# Minibinder mutations against a Bacillota N-acetyltransferase domain-containing protein

The binder covers a patch where a helix lies beside β-strands on the target, an N-acetyltransferase domain-containing protein from Bacillota. Exposed isoleucines, a leucine and a methionine make the patch largely hydrophobic, with polar and charged residues around its rim.

Target sequence: MKLEDLKCVDNNINLDKYIEYREYTKSNMQYPEWLGDFTKEDLKELLDNGTKIWIYYLDNDFVCSMMSIPSNEEDMVKFDLDFDYKEVIDYGPMFVNPKYVGNNLQYQMLKYLDEYVKSKGYKIAIGTIHPDNIYSINNLIKDGFVLTGMRSFKRGPRNIYVKKLINK

Starting binder, 72 residues: GYKLSPEELERYKAVYERYKAHLEASGAEKYSPGRVKLNALRLHLIFAEQGNDEVVDKLLPQAEAVERELEQ

Predicted complex (target, then binder):
């Protein structure tokens, strides 16, 4: 299954459906707290501030979703990072419908985001992952992210990964 | 991809334990750079035991750097 062969909705996102898909995915996870819990109100604010959401479908069936979130000055403090926040993008929540697990979709989504955010002028990508989420960590490391920090957040501990999108 | 030999795997297990002890003796804080490096070593061992040669290849330079740090 190739991401490019799926129908993509990346504009005028139905937030009720997005949350429905996220919660369905969480209900099939051993550790639902590993996936985020943005409210509809949070998502509206994120979208108003430059966040982009993608939802992928196979024959009207939800397959996977990803998000890119422009960083801000508070994130640099929060993650203990010394970058120009205007050059930094957060690879937000990323999840795959359990029905379609095993198709390497998370890695394909990371590769898509890398090219998309570079095309928008971003130089630094960040991602946060629970330290025991070995599957997601594998995909980030394969995509060239480097473990740079650790923090405790409301939803528990997170590893902080950084990828330099412009080599050098 | 890089596959660790059994000898190399035992070597990096020893590096992990030595670095952990070093951090405990120095009183390293929870989010210190040293604790981040220890976490990276833990991941290196996990992926090496799984035979994930691509990820091991990417994590090996940091493991080598920690080993060098312990020699100082």
């Amino acid at each position: 299954m190739k991401l490019e062969d799926l129908k993509c909705v990346d504009n005028n996102i139905n937030l009720d459906k997005y949350i429905e898909y996220r919660e369905y995915t969480k209900s099939n996870m051993q550790y639902p707290e590993w996936l985020g819990d943005f409210t509809k109100e949070d998502l509206k604010e994120l979208l108003d501030n430059g966040t982009k959401i993608w939802i992928y479908y196979l024959d009207n069936d939800f397959v996977c979703s990803m998000m890119s979130i422009p960083s801000n000055e508070e994130d640099m403090v929060k993650f203990d990072l010394d970058f120009d926040y205007k050059e930094v993008i957060d690879y937000g929540p990323m999840f795959v419908n359990p029905k379609y697990v095993g198709n390497n979709l998370q890695y394909q989504m990371l590769k898509y985001l890398d090219e998309y955010v570079k095309s928008k002028g971003y130089k630094i990508a960040i991602g946060t992952i629970h330290p025991d989420n070995i599957y997601s960590i594998n995909n980030l490391i394969k995509d060239g992210f480097v473990l740079t920090g650790m923090r405790s957040f409301k939803r528990g501990p997170r590893n902080i990964y950084v990828k330099k999108l412009i080599n050098k | 991809g890089y596959k660790l030999s059994p000898e190399e795997l035992e070597r990096y297990k020893a590096v992990y334990e030595r670095y952990k002890a070093h951090l405990e003796a120095s009183g390293a804080e929870k989010y210190s750079p040293g604790r981040v490096k220890l976490n990276a070593l833990r991941l290196h061992l996990i992926f090496a035991e799984q035979g994930n040669d691509e990820v091991v290849d990417k994590l090996l330079p940091q493991a080598e750097a920690v080993e060098r740090e312990l020699e100082q």

Every structure and every effect on binding described here is computed, and none is measured. Each candidate is compared with its parent, the best design so far. Mutations are always in the binder, and residues numbered above 130 belong to the target.

## V36I/L43D/Q50H

All three mutations fall in the binder's second helix. Val36 rests on the target's Leu147 and Gly149, Leu43 meets Ile137, and Gln50 only grazes Ile134. Predicted binding is far weaker, and the starting design remains the parent. The candidate has no reliable bound position. A carboxylate against Ile137 is a plausible cause, though the mutations cannot be separated.

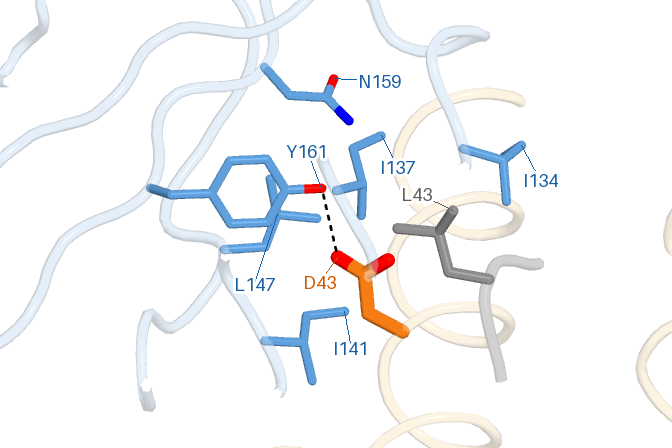
L43D near target Ile134, Ile137 and Leu147, with the old side chain gray, the new one orange and target residues blue. The close-ups each come from a single predicted structure, whose polar contacts are dashed; only those that persist from model to model count as bonds in the text.

## Y31F/R42M/L43F

The binder's loop residue Tyr31 lies along the target's Met150, Arg151 and Ser152, hydrogen-bonding to the serine. Arg42 forms a salt bridge with Asp132 and a hydrogen bond to the Pro131 backbone, while Leu43 touches Ile137. The modelled interface deteriorates sharply, so the parent stays. No placement is trustworthy. Lost polar bonds or crowding at position 43 could each contribute.

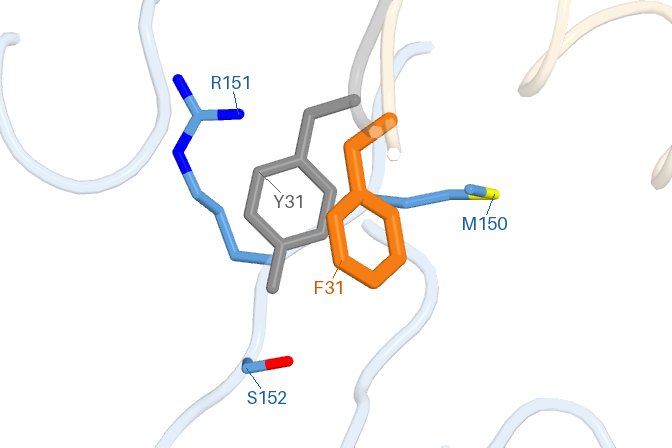
Y31F, laid onto the parent's pose, beside target Met150, Arg151 and Ser152.

## L43V

This mutation alone shortens Leu43, which sits against the target's Ile137. Predicted affinity decreases steeply, and the candidate is dropped. The binder has no convincing docked position. Valine is still hydrophobic, but it probably reaches less far, and its β-branch suits a helix less well.

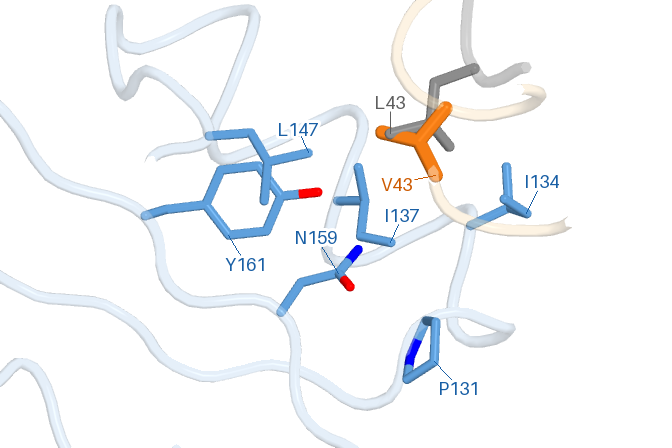
L43V among target Ile134, Ile137, Leu147 and Tyr161.

## K58I

Lys58, in the binder's third helix, lies against the target's Ile141 and Lys142. Predicted binding is stronger, and K58I enters the parent. Ile58 keeps the contact with Ile141 and leaves Lys142. The gain likely comes from pairing compact hydrophobic side chains while removing a positive charge from beside another.

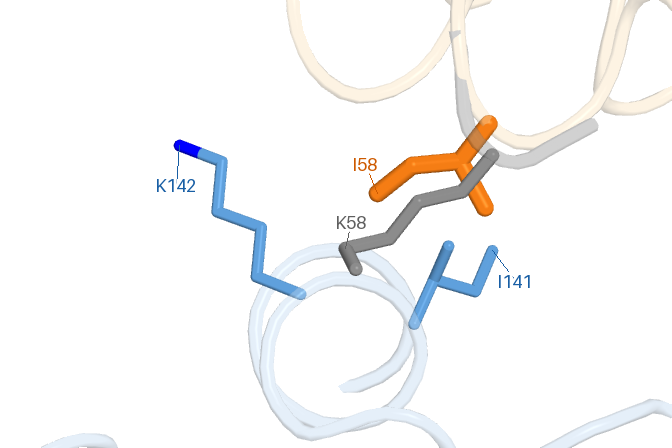
K58I next to target Ile141 and Lys142.

## F47D/E54D/V55T

These binder residues all face the target's helix: Phe47 covers Ile134, Ile137 and Asn138, Glu54 touches Lys142, and Val55 meets Ile141 and Lys142. The modelled interface deteriorates greatly, and the parent is kept. The binding arrangement becomes uncertain. Two hydrophobic side chains turn polar and the third residue shortens, which together probably leaves the isoleucines poorly covered.

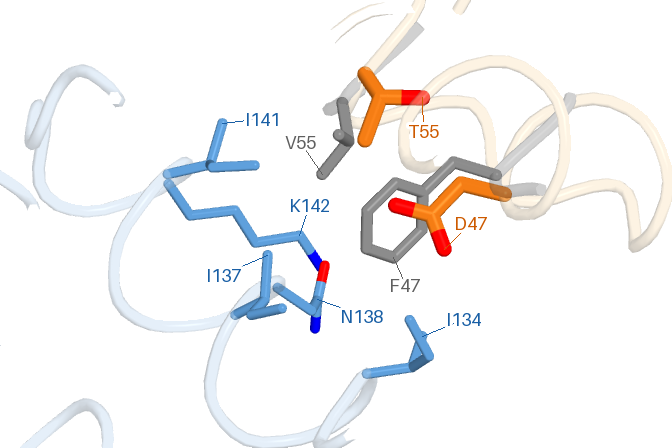
F47D and V55T, laid onto the parent's pose, facing target Ile134, Ile137, Asn138, Ile141 and Lys142.

## K30R/F47Y/E54I

In this parent, Lys30 only brushes the target's Met150 and Ser152. Phe47 covers Ile134, Ile137 and Asn138, and Glu54 lies against Lys142. Predicted affinity decreases markedly, ruling out the candidate. No dependable complex emerges. A hydroxyl among the isoleucines or the loss of an acid near Lys142 may be responsible, but neither is tested alone.

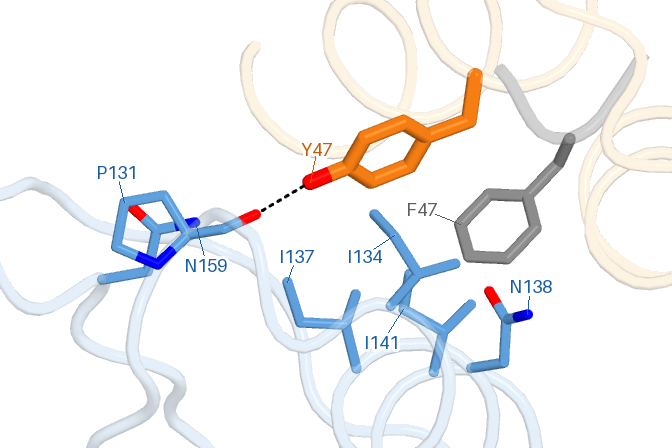
F47Y near target Ile134, Ile137, Asn138 and Ile141.

## N39E

Asn39, in the second helix, touches the target's Leu147 and Met150 and hydrogen-bonds to Asn159. Predicted binding is much weaker, so the parent retains asparagine. Glu39 keeps all those interactions and also presses against Asn159. The contacts do not explain the loss.

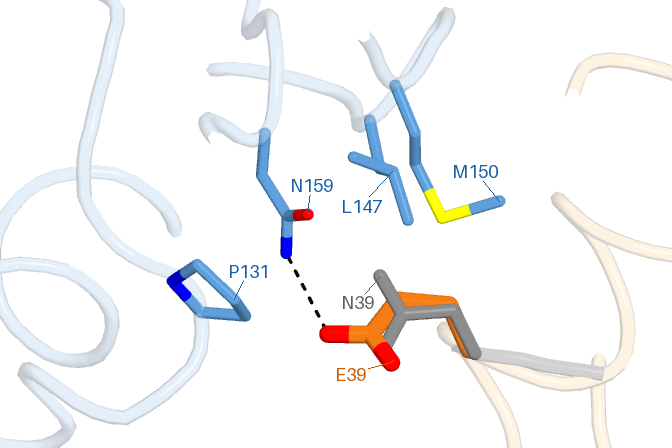
N39E beside target Leu147, Met150 and Asn159.

## L9I/Y31F/R35K

Leu9, in the binder's first helix, has no regular contact with the target. Tyr31 lies along Met150, Arg151 and Ser152 with hydrogen bonds to the serine, and Arg35 skims Met150. The modelled interface improves, and all three mutations carry forward.

Phe31 covers the same residues without the hydrogen bonds. Ile9 still makes no lasting contact, Lys35 still skims Met150, and the binder's Val36 loses a contact it had with Thr148 in the parent. The ring appears sufficient at position 31, but no single mutation can be credited with the gain.

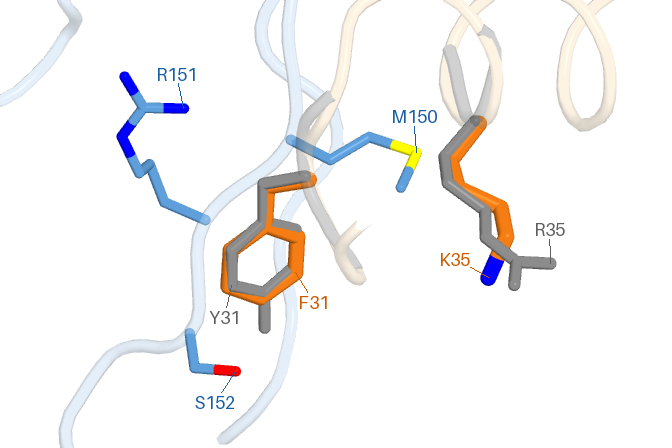
Y31F and R35K near target Met150, Arg151 and Ser152.

## A40K

Ala40, in the second helix, makes only marginal contact with the target's Leu147. With lysine there, predicted affinity decreases heavily, and the parent stands. The binder cannot be placed with confidence. A long, charged side chain probably finds neither room nor a partner against this hydrophobic strand.

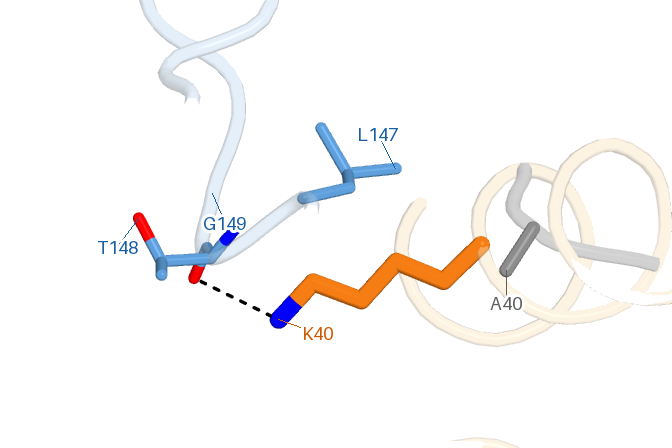
A40K facing target Leu147, Thr148 and Gly149.

## L43V in the updated parent

Leu43 still contacts the target's Ile137 when valine is tried in this background. Predicted binding is far weaker, and leucine stays. Again there is no reliable docking, suggesting that the mutations gained elsewhere cannot make up for the shorter side chain.

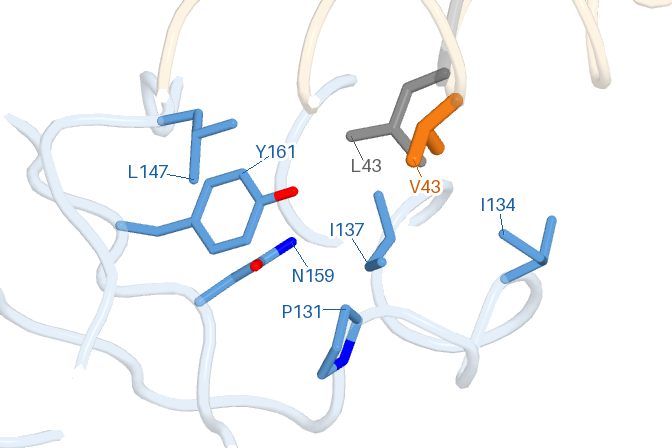
L43V, laid onto the parent's pose, near target Ile134, Ile137 and Leu147.

## L59Y

Leu59, in the third helix, rests on the target's Ile141. The modelled interface deteriorates severely, leaving the parent unchanged. The candidate lacks a credible bound position. Tyrosine's rigid ring and polar tip may fit poorly into a space shaped for leucine.

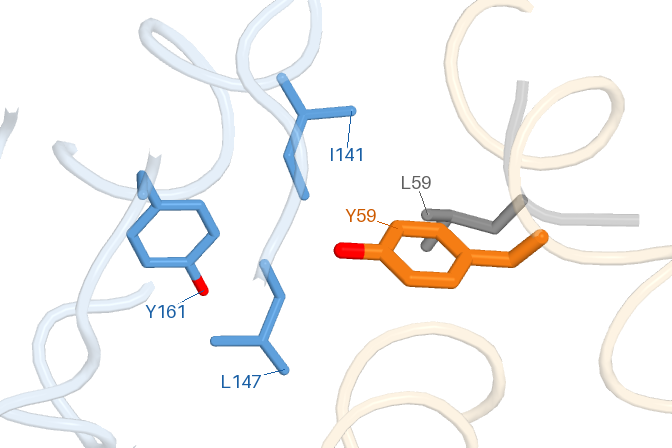
L59Y near target Ile141, Leu147 and Tyr161.

## L59I

Here the same Leu59, in contact with the target's Ile141, becomes its isomer. Predicted affinity decreases sharply, and the mutation is discarded. Ile59 makes no sustained contact with the target. Size and hydrophobicity are essentially unchanged, so shape is the likely issue: branching closer to the backbone seems to spoil the fit.

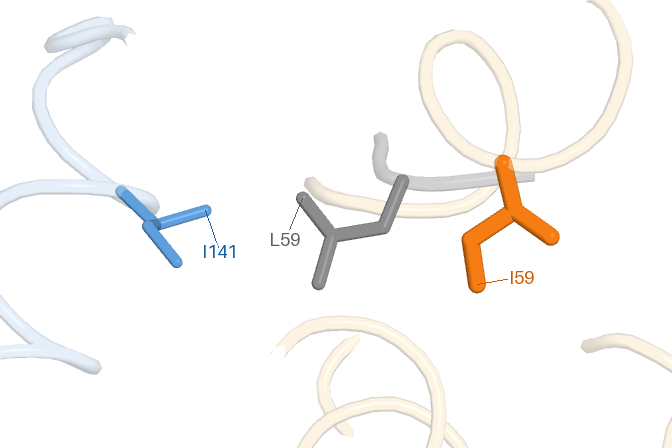
L59I beside target Ile141.

## V55W

The binder's Val55 sits against the target's Ile141 and Lys142. Predicted binding becomes much weaker, so valine is retained. No well-defined complex results. The indole ring is probably too large for the gap between the two helices.

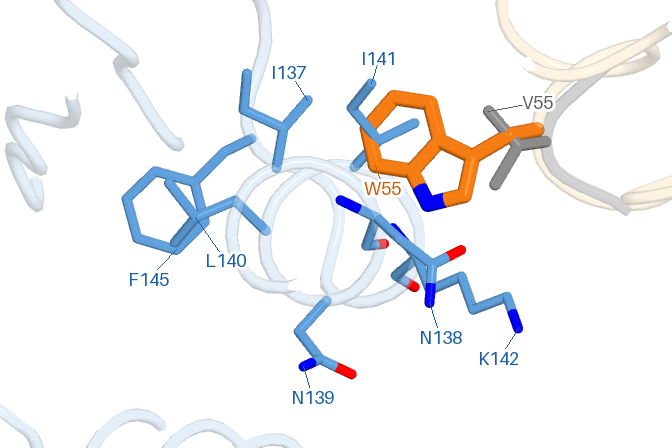
V55W, laid onto the parent's pose, against target Asn138, Ile141 and Lys142.

## I58Y

Ile58, inherited from K58I, touches the target's Ile141. The modelled interface deteriorates substantially, and isoleucine remains. The binder's position is no longer dependable. Alongside the lysine result, this suggests that the site prefers a compact aliphatic group to a longer side chain with a polar end.

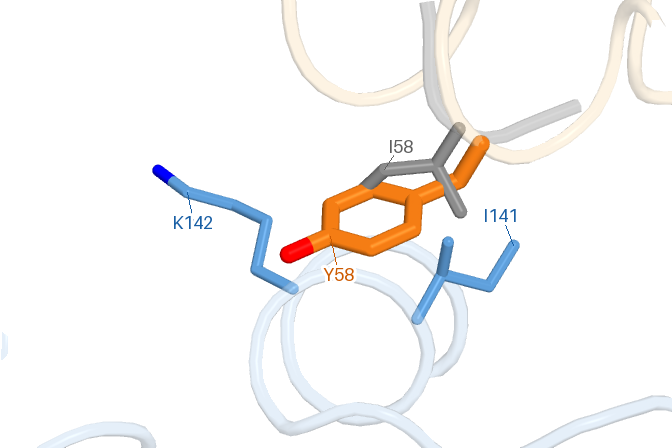
I58Y beside target Ile141 and Lys142.

## L43W

This candidate enlarges Leu43, the binder residue lying on the target's Ile137. Predicted affinity decreases drastically, and the parent is kept. No confident placement is found. Since both valine and tryptophan fare badly on their own, the position appears to need a close match in size and shape.

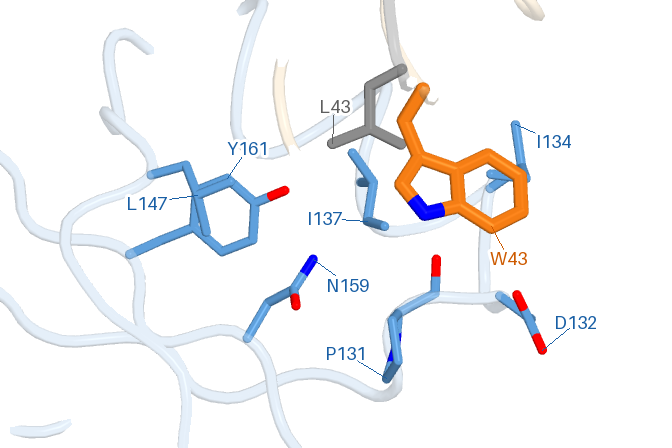
L43W, laid onto the parent's pose, among target Ile134, Ile137, Leu147 and Tyr161.

## R42M

Arg42 reaches from the second helix to a target loop, forming a salt bridge with Asp132 and a hydrogen bond to the Pro131 backbone. Predicted binding is weaker, and arginine stays. Met42 has no persistent target contact, as expected of a side chain with neither a charge nor a hydrogen-bond donor. The loss is milder than for L43V or L43W, suggesting that this polar link helps but matters less than the packing beside it.

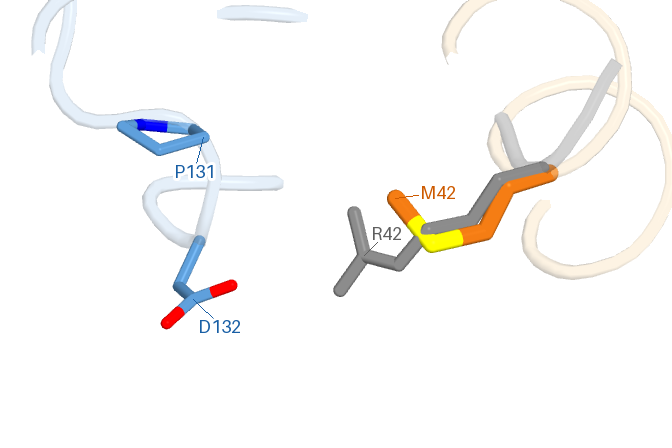
R42M near target Pro131 and Asp132.

## N39E in the updated parent

Asn39 still touches the target's Leu147 and Met150 and hydrogen-bonds to Asn159, now in a parent carrying L9I/Y31F/R35K. The modelled interface improves, and N39E is adopted.

Glu39 preserves these interactions, and the binder's Val36 regains contact with Thr148. The same mutation caused a large predicted loss earlier, so its effect appears to depend on the background. Position 35 is one helical turn away and might influence how glutamate sits, but the contacts do not establish why the result reverses.

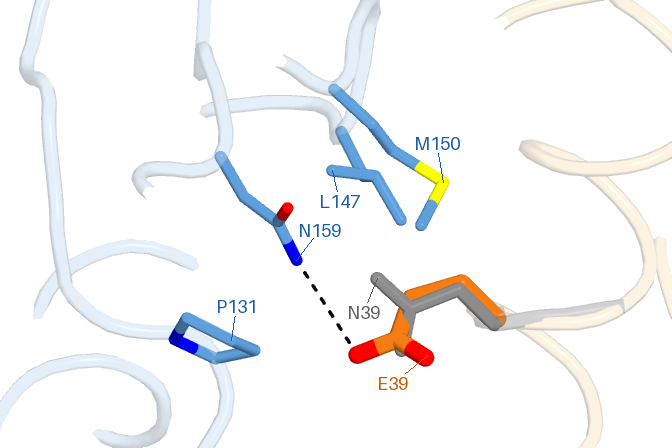
N39E in the updated parent, beside target Leu147, Met150 and Asn159.

## The resulting design

The best design carries L9I/Y31F/R35K/N39E/K58I. Its predicted binding is far stronger than that of the starting binder, and its interface is modelled with confidence.

Final sequence: GYKLSPEEIERYKAVYERYKAHLEASGAEKFSPGKVKLEALRLHLIFAEQGNDEVVDILLPQAEAVERELEQ

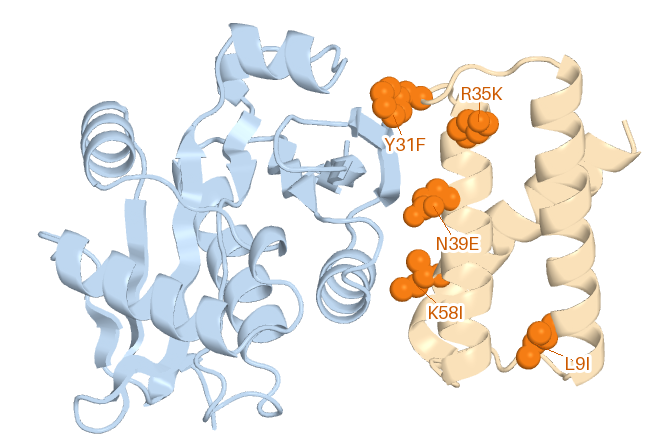
The whole final complex, with the target pale blue, the binder pale orange and side chains that differ from the start as orange spheres.

## What this target wants from a binder

The predictions favor closely fitted hydrophobic side chains along the target's helix. The binder's Leu43 meets Ile137, Ile46 and Phe47 cover Ile134, and Val55, Ile58 and Leu59 gather around Ile141. Single mutations support leucine at 43 and 59, valine over tryptophan at 55, and isoleucine at 58. Phe47 is changed only in combinations, and Ile46 is untested.

Over the target's strands, the favored design has an aromatic ring at binder position 31, valine at 36 and a small residue at 40. Position 39 hydrogen-bonds to Asn159, with the choice of asparagine or glutamate depending on the rest of the binder.

At the rim, the predictions favor keeping Arg42 for the target's Asp132 and Pro131. The final model also pairs the binder's Glu54 with Lys142, Asn52 with Asn138, and Lys30 with Ser152, though none is tested alone.

The predictions argue against large aromatics at binder positions 43, 55, 58 and 59, against β-branched replacements for the two interface leucines, and against charges facing the hydrophobic patch at 40 or 58.